Researcher: The target is a LexA family protein from Streptomyces: MVRSKHDYLTANQQQLLRGIRQWIAEHGEAPTVKELTECGPLNSQSSVHYQLRELEAKGAIVRERYTARGIRLR

The starting design is a 93-residue minibinder: GYLDDLEDLLDEVKELINSEDFDEFDRRRGEYSSRATALIRAVASSPSAGSSSAREALRLLRIALAQLTAASREFDEFVVSYALSDALEDLAA

Predicted starting complex, target first:
């Protein structure tokens, strides 16, 4: 049986995760979804939210609930 | 009552998010803030205000209000939606 393809980060997910890491390194705090949308490569807040949900499901990040700067690296 | 009012607000917020009309959401923040404030007052004045469900719903409504009144770059429309949805679930239980 073939393993699920969702065990790996996609290219967009890897790029988003790198962007989050760089932002935190530069600013000392998590980026907002609006800030991530402005940086690219995703160009809508809905797309960023979707990919953040996927990153969280894959264990690459943790998100504090109800917090605009709630992204945490593991 | 406030359950219907909360459901209406959540439906409007979800519609703007689903249609990605974030400019319109931003224009309506003042109206939504006033409605969230009214909901907080109504829940806090209700006979069940002391219950754990009502206290949690009030916490969530205050989070939504704080987002609605934040600076535009600190504001997250999805946090508003999640907080309102969870508050409705708590109050409807």
């Amino acid at each position: 049986m073939v393993r699920s393809k969702h065990d790996y980060l996609t290219a967009n997910q890897q790029q988003l995760l790198r962007g989050i890491r760089q932002w935190i390194a530069e600013h000392g705090e998590a980026p907002t979804v609006k800030e991530l949308t402005e940086c690219g490569p995703l160009n809508s807040q809905s797309s960023v939210h979707y990919q953040l949900r996927e990153l969280e499901a894959k264990g690459a990040i943790v998100r504090e609930r109800y917090t605009a700067r709630g992204i945490r690296l593991r | 009552g406030y359950l219907d009012d909360l459901e209406d607000l959540l439906d409007e917020v979800k519609e703007l998010i689903n249609s990605e009309d974030f400019d319109e959401f931003d224009r309506r923040r003042g109206e939504y803030s006033s409605r969230a404030t009214a909901l907080i007052r109504a829940v806090a004045s209700s006979p069940s205000a002391g219950s754990s469900s009502a206290r949690e719903a009030l916490r969530l409504l205050r989070i939504a209000l704080a987002q609605l009144t934040a600076a535009s770059r600190e504001f997250d429309e999805f946090v508003v939606s999640y907080a309102l949805s969870d508050a409705l679930e708590d109050l409807a239980a």

Where do they meet?

Modeller: The structures and binding effects here are all computational predictions, with no experimental measurement behind them. Binder Leu60, Ile63, Val79, Tyr82 and Asp86 gather around Tyr66 in a target loop. Binder Glu20, Phe22 and Phe78 rest on the target's helical Ser46, Gln45 and His49, respectively. Binder Glu74, Glu77 and Asp86 form salt bridges with target Arg69, Lys34 and Arg65, in that order.

Researcher: Call the best design so far the template, and compare each mutant with it. Which way does binding move if we change the binder's phenylalanine 22 to threonine, isoleucine 63 to threonine, arginine 73 to glutamine and phenylalanine 78 to leucine?

Modeller: Downward, in the prediction, and the mutant has no reliable placement. Binder Phe22, Ile63 and Phe78 all shrink, which may loosen their packing on target Gln45, Tyr66 and His49. No single replacement can be blamed.

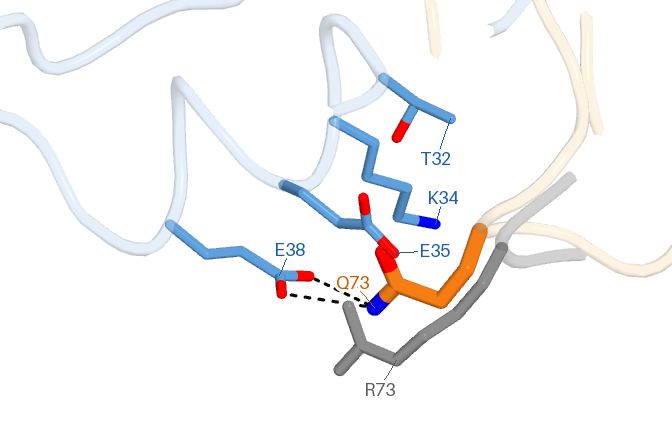
Arginine 73 to glutamine near target Thr32, Lys34, Glu35 and Glu38, with the old side chain gray, the new one orange and target residues blue. Each close-up shows one of several predicted models, with close polar atoms joined by dashes; the description keeps to bonds found in a majority of the models.

Researcher: Is it favourable to change isoleucine 17 to threonine, phenylalanine 22 to isoleucine, isoleucine 63 to arginine and arginine 73 to histidine?

Modeller: No, it is predicted to be very unfavourable, leaving the binding mode uncertain. Binder Ile17 and Arg73 only graze the target. Losing the ring against target Gln45, or putting a charge where isoleucine meets target Tyr66, seems a likelier cause.

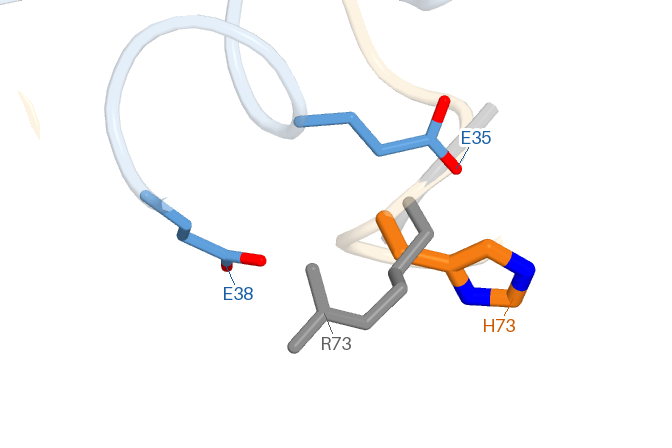
Arginine 73 to histidine near target Glu35 and Glu38.

Researcher: Should we expect improvement from glutamate 20 to arginine, phenylalanine 22 to methionine, glutamate 77 to lysine and phenylalanine 78 to histidine?

Modeller: No, expect a decline, with no dependable pose. Binder Glu77 pairs with target Lys34, and a lysine there would presumably repel it. The packing on target Ser46, Gln45 and His49 is altered too, so the causes are mixed.

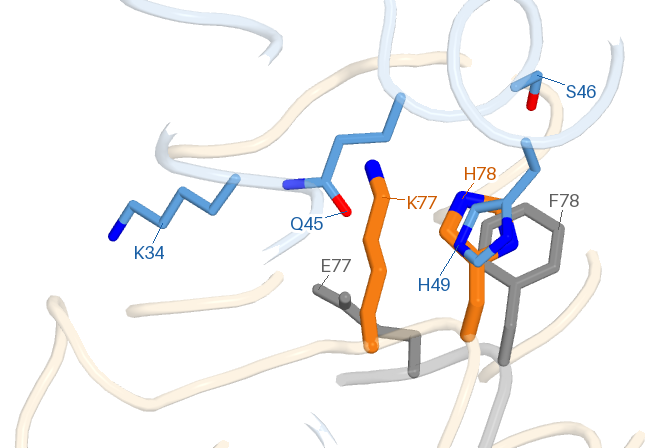
Phenylalanine 78 to histidine and glutamate 77 to lysine, with target Lys34, Gln45, Ser46 and His49.

Researcher: Is the mutant with phenylalanine 22 to glutamine, leucine 60 to methionine, phenylalanine 78 to histidine and alanine 83 to methionine a stronger binder?

Modeller: No, it is modelled as much weaker and cannot be placed with confidence. Both rings on the target's Gln45 and His49 helix give way to polar groups, while two methionines arrive beside target Tyr66. Either patch could be disturbed.

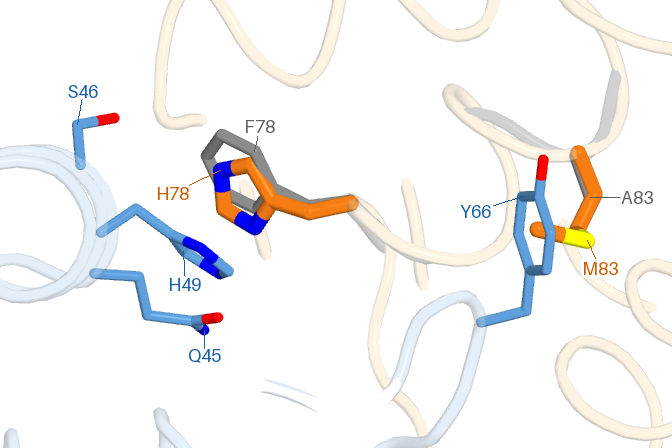
Phenylalanine 78 to histidine and alanine 83 to methionine, overlaid on the template's pose near target Gln45, His49 and Tyr66.

Researcher: Where do arginine 59 to asparagine and isoleucine 63 to proline take binding?

Modeller: Sharply downward, by prediction, with no convincing pose. Binder Arg59 only brushes target Tyr66, whereas Ile63 rests against it. Proline lacks the backbone hydrogen a helix needs, so it may distort the binder's third helix, though it isn't tested alone.

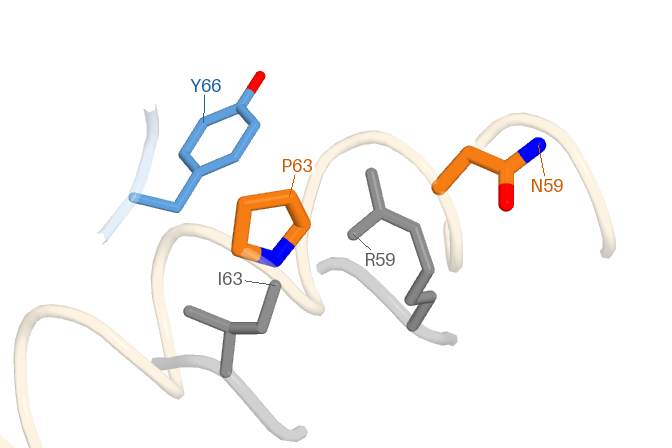
Isoleucine 63 to proline and arginine 59 to asparagine, overlaid on the template's pose beside target Tyr66.

Researcher: Is phenylalanine 22 to leucine favourable by itself?

Modeller: No, the computed effect is unfavourable, and the placement becomes doubtful. Binder Phe22 lies against target Gln45. Leucine is also hydrophobic, so the loss suggests that the ring's size or flat face matters.

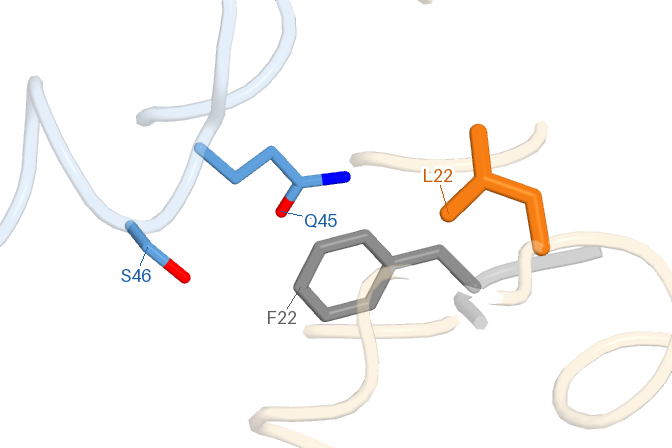
Phenylalanine 22 to leucine, overlaid on the template's pose near target Gln45 and Ser46.

Researcher: Would phenylalanine 22 to valine improve the binder?

Modeller: No, expect a steep decline, again without a trustworthy pose. Valine is shorter than leucine and less suited to a helix. It probably falls further short of target Gln45.

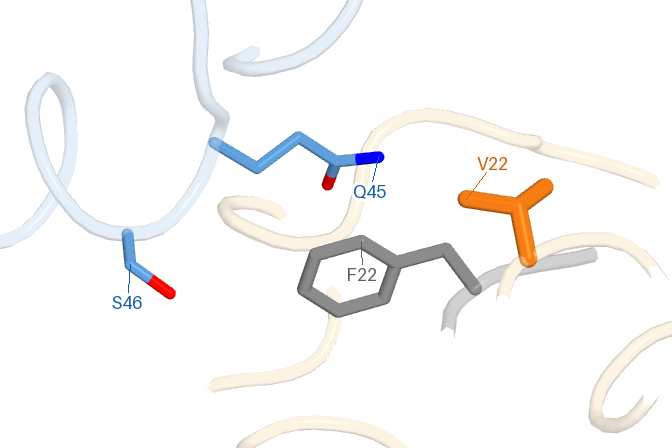
Phenylalanine 22 to valine, overlaid on the template's pose near target Gln45 and Ser46.

Researcher: Do phenylalanine 75 to glutamine and aspartate 76 to histidine make a stronger binder?

Modeller: No, a far weaker one is predicted, with its position unresolved. In this binder loop, the backbone of Phe75 hydrogen-bonds to target Lys34, and Asp76 sits against target Ala68. Glutamine could make the same backbone bond, so a change in loop shape is one possible explanation.

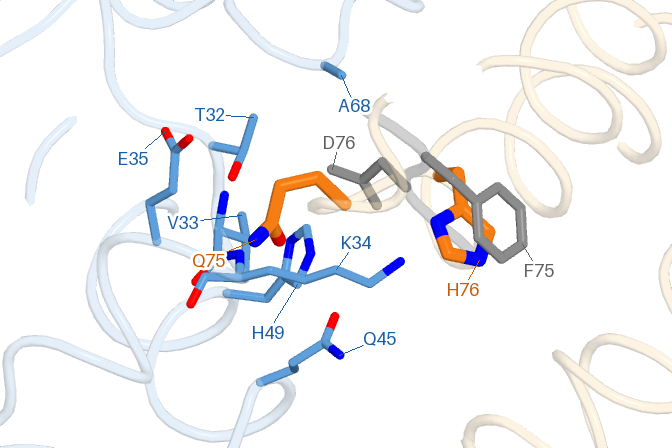
Phenylalanine 75 to glutamine and aspartate 76 to histidine, overlaid on the template's pose near target Val33, Lys34, His49 and Ala68.

Researcher: In what direction, if any, does aspartate 76 to asparagine move binding?

Modeller: A long way down in the prediction, and no pose is secure. Asparagine is nearly the same size, so the contact with target Ala68 hardly explains it. The negative charge may suit this basic target surface, or help hold the binder's loop in shape.

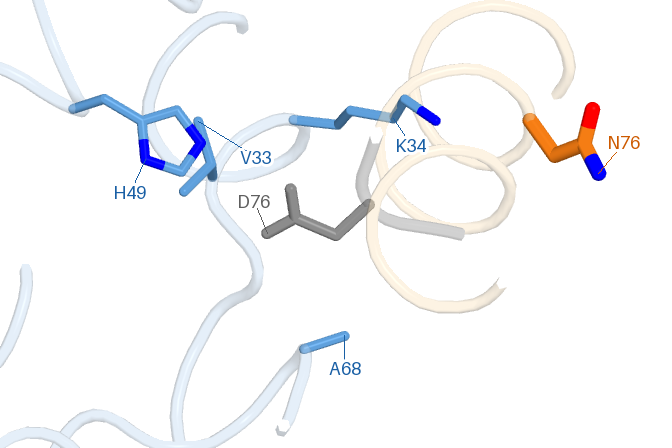
Aspartate 76 to asparagine, overlaid on the template's pose near target Val33, Lys34, His49 and Ala68.

Researcher: Is glutamine 67 to methionine a favourable replacement?

Modeller: It is predicted to be about neutral, so the template stays. Both side chains merely skim target Ala68 from the binder's third helix, which probably leaves little to gain or lose.

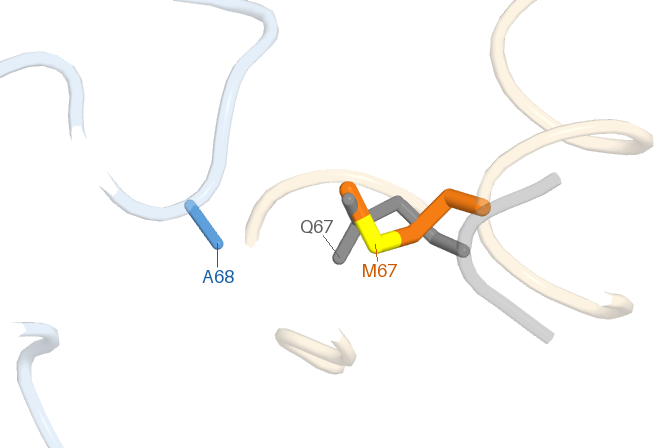
Glutamine 67 to methionine near target Ala68.

Researcher: If we introduce phenylalanine 78 to glutamine, should the binder improve?

Modeller: Yes, a large improvement is expected, and this mutant becomes the template. Binder Gln78 packs against target His49 as the phenylalanine does, and binder Glu20 gains a hydrogen bond to target Ser46. A slimmer, flexible amide may let this polar helix settle closer. Leucine and histidine at this position appear only alongside other replacements, so their own effects are unknown.

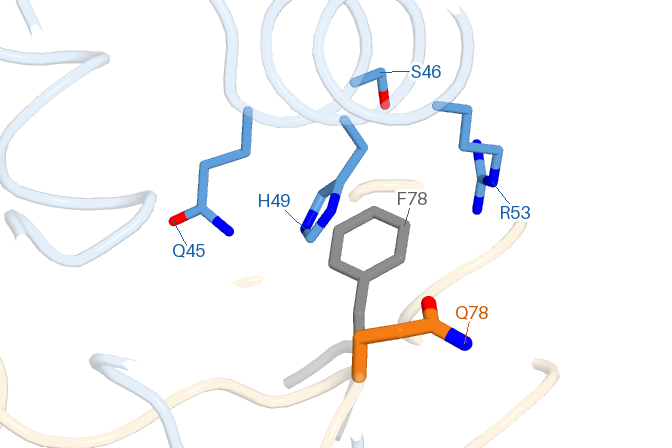
Phenylalanine 78 to glutamine, with target Gln45, Ser46, His49 and Arg53.

Researcher: Is the lysine 14 to arginine mutant stronger than this template?

Modeller: No, it is computed to be much weaker. Neither residue, in the binder's first helix, makes lasting contact with the target, and the charge is unchanged. The contacts don't explain the drop.

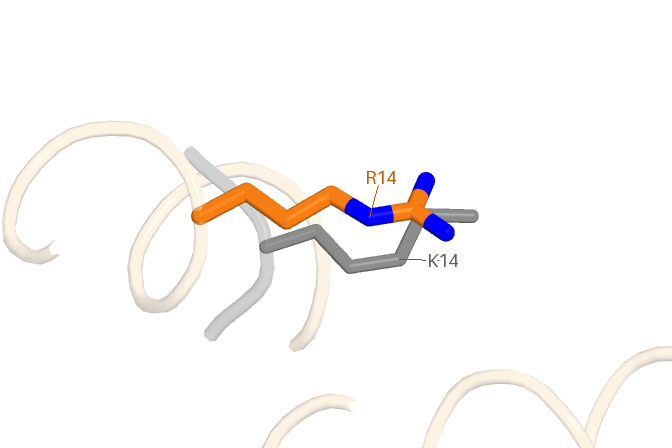
Lysine 14 to arginine, with no target residue close enough to draw.

Researcher: Which way does aspartate 90 to glutamine shift binding?

Modeller: Predicted binding stays about where it is, and we keep the aspartate. This position, late in the binder's fourth helix, has no steady target contact before or after, so its charge apparently matters little.

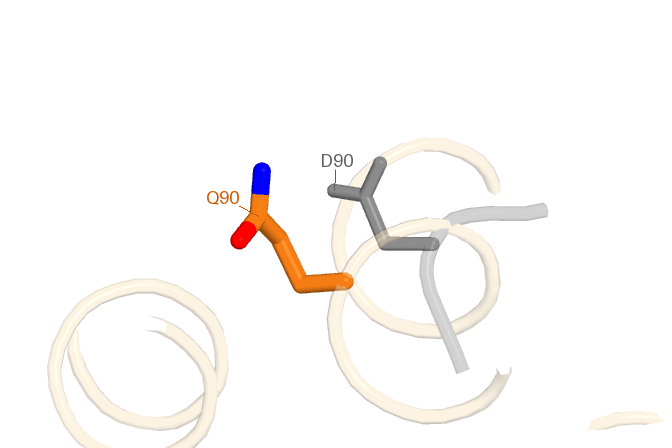
Aspartate 90 to glutamine, with no target residue within drawing range.

Researcher: Is it favourable to combine glutamate 20 to arginine, phenylalanine 22 to methionine, glutamate 77 to aspartate and valine 79 to glutamate?

Modeller: No, the prediction is strongly unfavourable and gives no firm pose. In the template, binder Glu77 reaches both Lys34 and Gln45 of the target, which the shorter aspartate may not manage. Glutamate also puts a charge where binder Val79 nestles against target Tyr66 and Thr67. The other two replacements put the contacts with target Ser46 and Gln45 at risk.

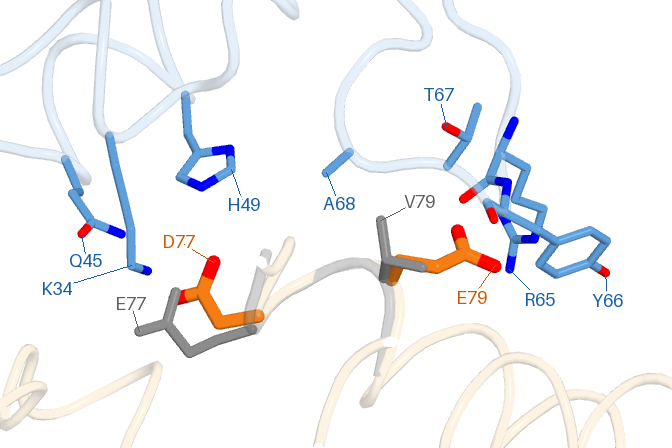
Valine 79 to glutamate and glutamate 77 to aspartate, overlaid on the template's pose near target Lys34, Gln45, Tyr66 and Thr67.

Researcher: Should we expect alanine 83 to histidine to help?

Modeller: No, expect a large decline and an uncertain placement. Binder Ala83 sits just at the edge of target Tyr66. A ring probably crowds that space, as methionine may in the earlier combination.

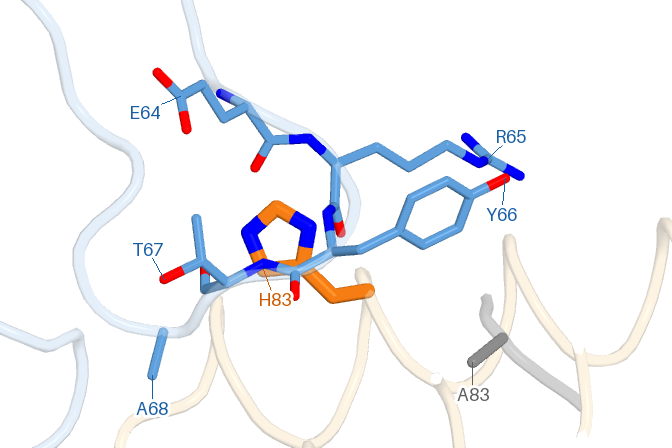
Alanine 83 to histidine, overlaid on the template's pose beside the target's Glu64 to Ala68 stretch.

Researcher: Is the binder stronger with glutamate 20 to threonine, phenylalanine 75 to aspartate, aspartate 76 to leucine and valine 79 to leucine?

Modeller: No, it is predicted to be far weaker, with no settled binding mode. The template uses these positions to contact target Ser46, Lys34, Ala68, and Tyr66 with Thr67, respectively. Losing binder Asp76 could be enough, given the asparagine result, but the effects can't be separated.

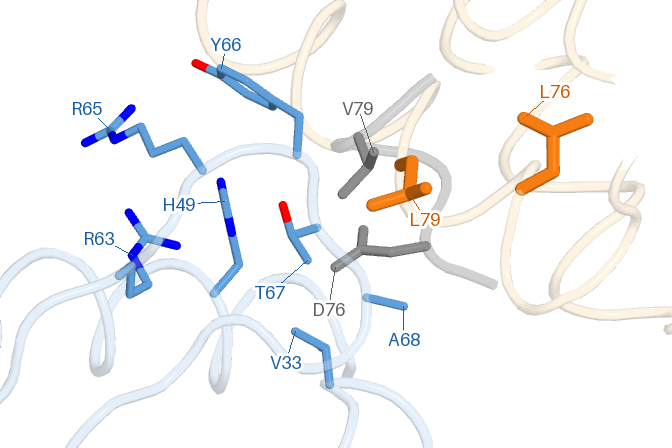
Valine 79 to leucine and aspartate 76 to leucine, with target Val33, His49, Tyr66, Thr67 and Ala68.

Researcher: Where does binding go with leucine 3 to arginine, lysine 14 to arginine, serine 72 to proline and alanine 92 to arginine?

Modeller: Upward, in the prediction, and all four enter the template. The arginines make no steady target contact, and binder Pro72 only grazes target Lys34, as the serine does. Proline might stiffen the loop, but the contacts don't account for the gain. Lysine 14 to arginine fares badly alone, so its effect seems to depend on context.

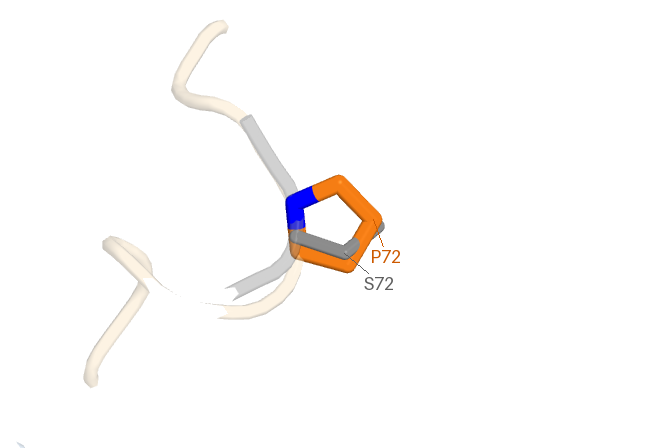
Serine 72 to proline, with no target residue near enough to show.

Researcher: Are valine 13 to isoleucine, glutamate 74 to leucine, glutamate 77 to phenylalanine and valine 79 to aspartate favourable together?

Modeller: No, they are modelled as very unfavourable, and the pose becomes unreliable. Binder Val13 lies off the interface, but the glutamates supply salt bridges to target Arg69 and Lys34 that hydrophobic residues cannot make. Aspartate also brings a charge against target Tyr66. Together these likely outweigh any relief of repulsion between binder Glu74 and target Glu35.

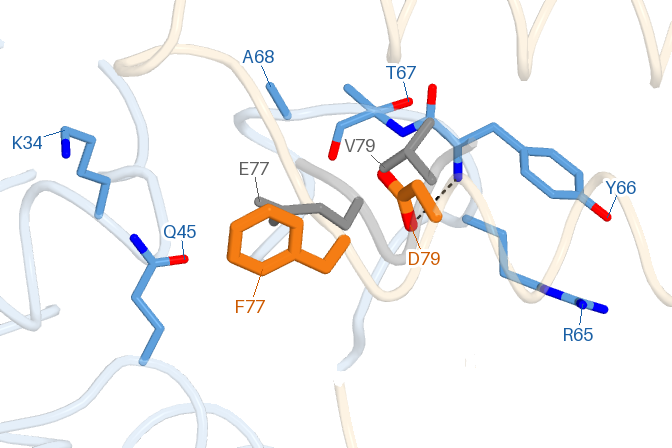
Valine 79 to aspartate and glutamate 77 to phenylalanine, with target Lys34, Gln45, Tyr66 and Thr67.

Researcher: Would leucine 65 to histidine and alanine 71 to glycine improve the binder?

Modeller: Yes, improvement is expected, and both are carried forward. Neither position holds a target contact before or after, but binder Arg73 now packs against target Glu38. Glycine may give the loop freedom to bring it there, though neither replacement is tested alone.

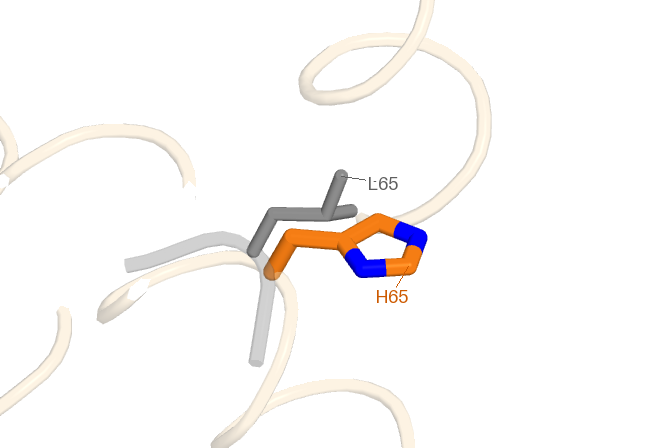
Leucine 65 to histidine, with no target residue close enough to appear.

Researcher: Which design is best overall?

Modeller: That last mutant, which is predicted to bind far better than the start and has a confidently modelled interface: GYRDDLEDLLDEVRELINSEDFDEFDRRRGEYSSRATALIRAVASSPSAGSSSAREALRLLRIAHAQLTAGPREFDEQVVSYALSDALEDLRA

It carries binder Arg3, Arg14, His65, Gly71, Pro72, Gln78 and Arg92.

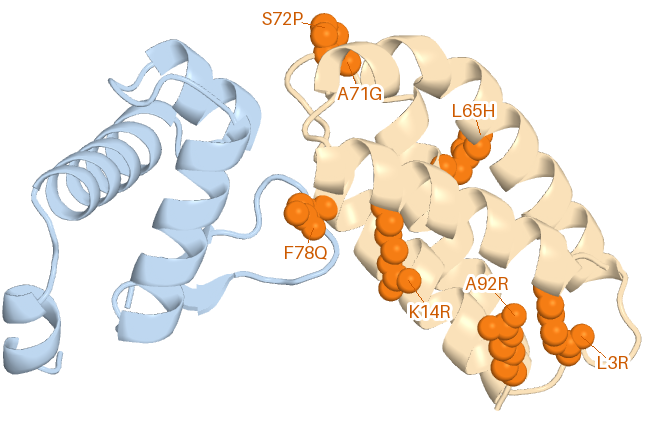
The whole final complex, with the target pale blue, the binder pale orange and the side chains that differ from the start as orange spheres.

Researcher: So what does this target want from a binder?

Modeller: The predictions favour a snug, largely hydrophobic seat for target Tyr66, made by binder Leu60, Ile63 and Val79, with a small residue at 83. Against the target's polar helix they favour an aromatic ring at binder position 22 for Gln45, glutamine at 78 for His49, and Glu20 to hydrogen-bond with Ser46.

The best design also matches charges. Binder Glu74, Glu77 and Asp86 pair with target Arg69, Lys34 and Arg65, while binder Arg73 pairs with target Glu38 and makes a backbone hydrogen bond to target Thr32. Binder Phe75 and Tyr82 add packing on target Lys34 and Arg65.

In the binder, single replacements argue against shrinking Phe22, neutralising Asp76 or enlarging Ala83. With less certainty, because they come only in combinations, the predictions also disfavour a charge at 63 or 79, a proline within the third helix, and the loss of the acidic partners for target Lys34 and Arg69.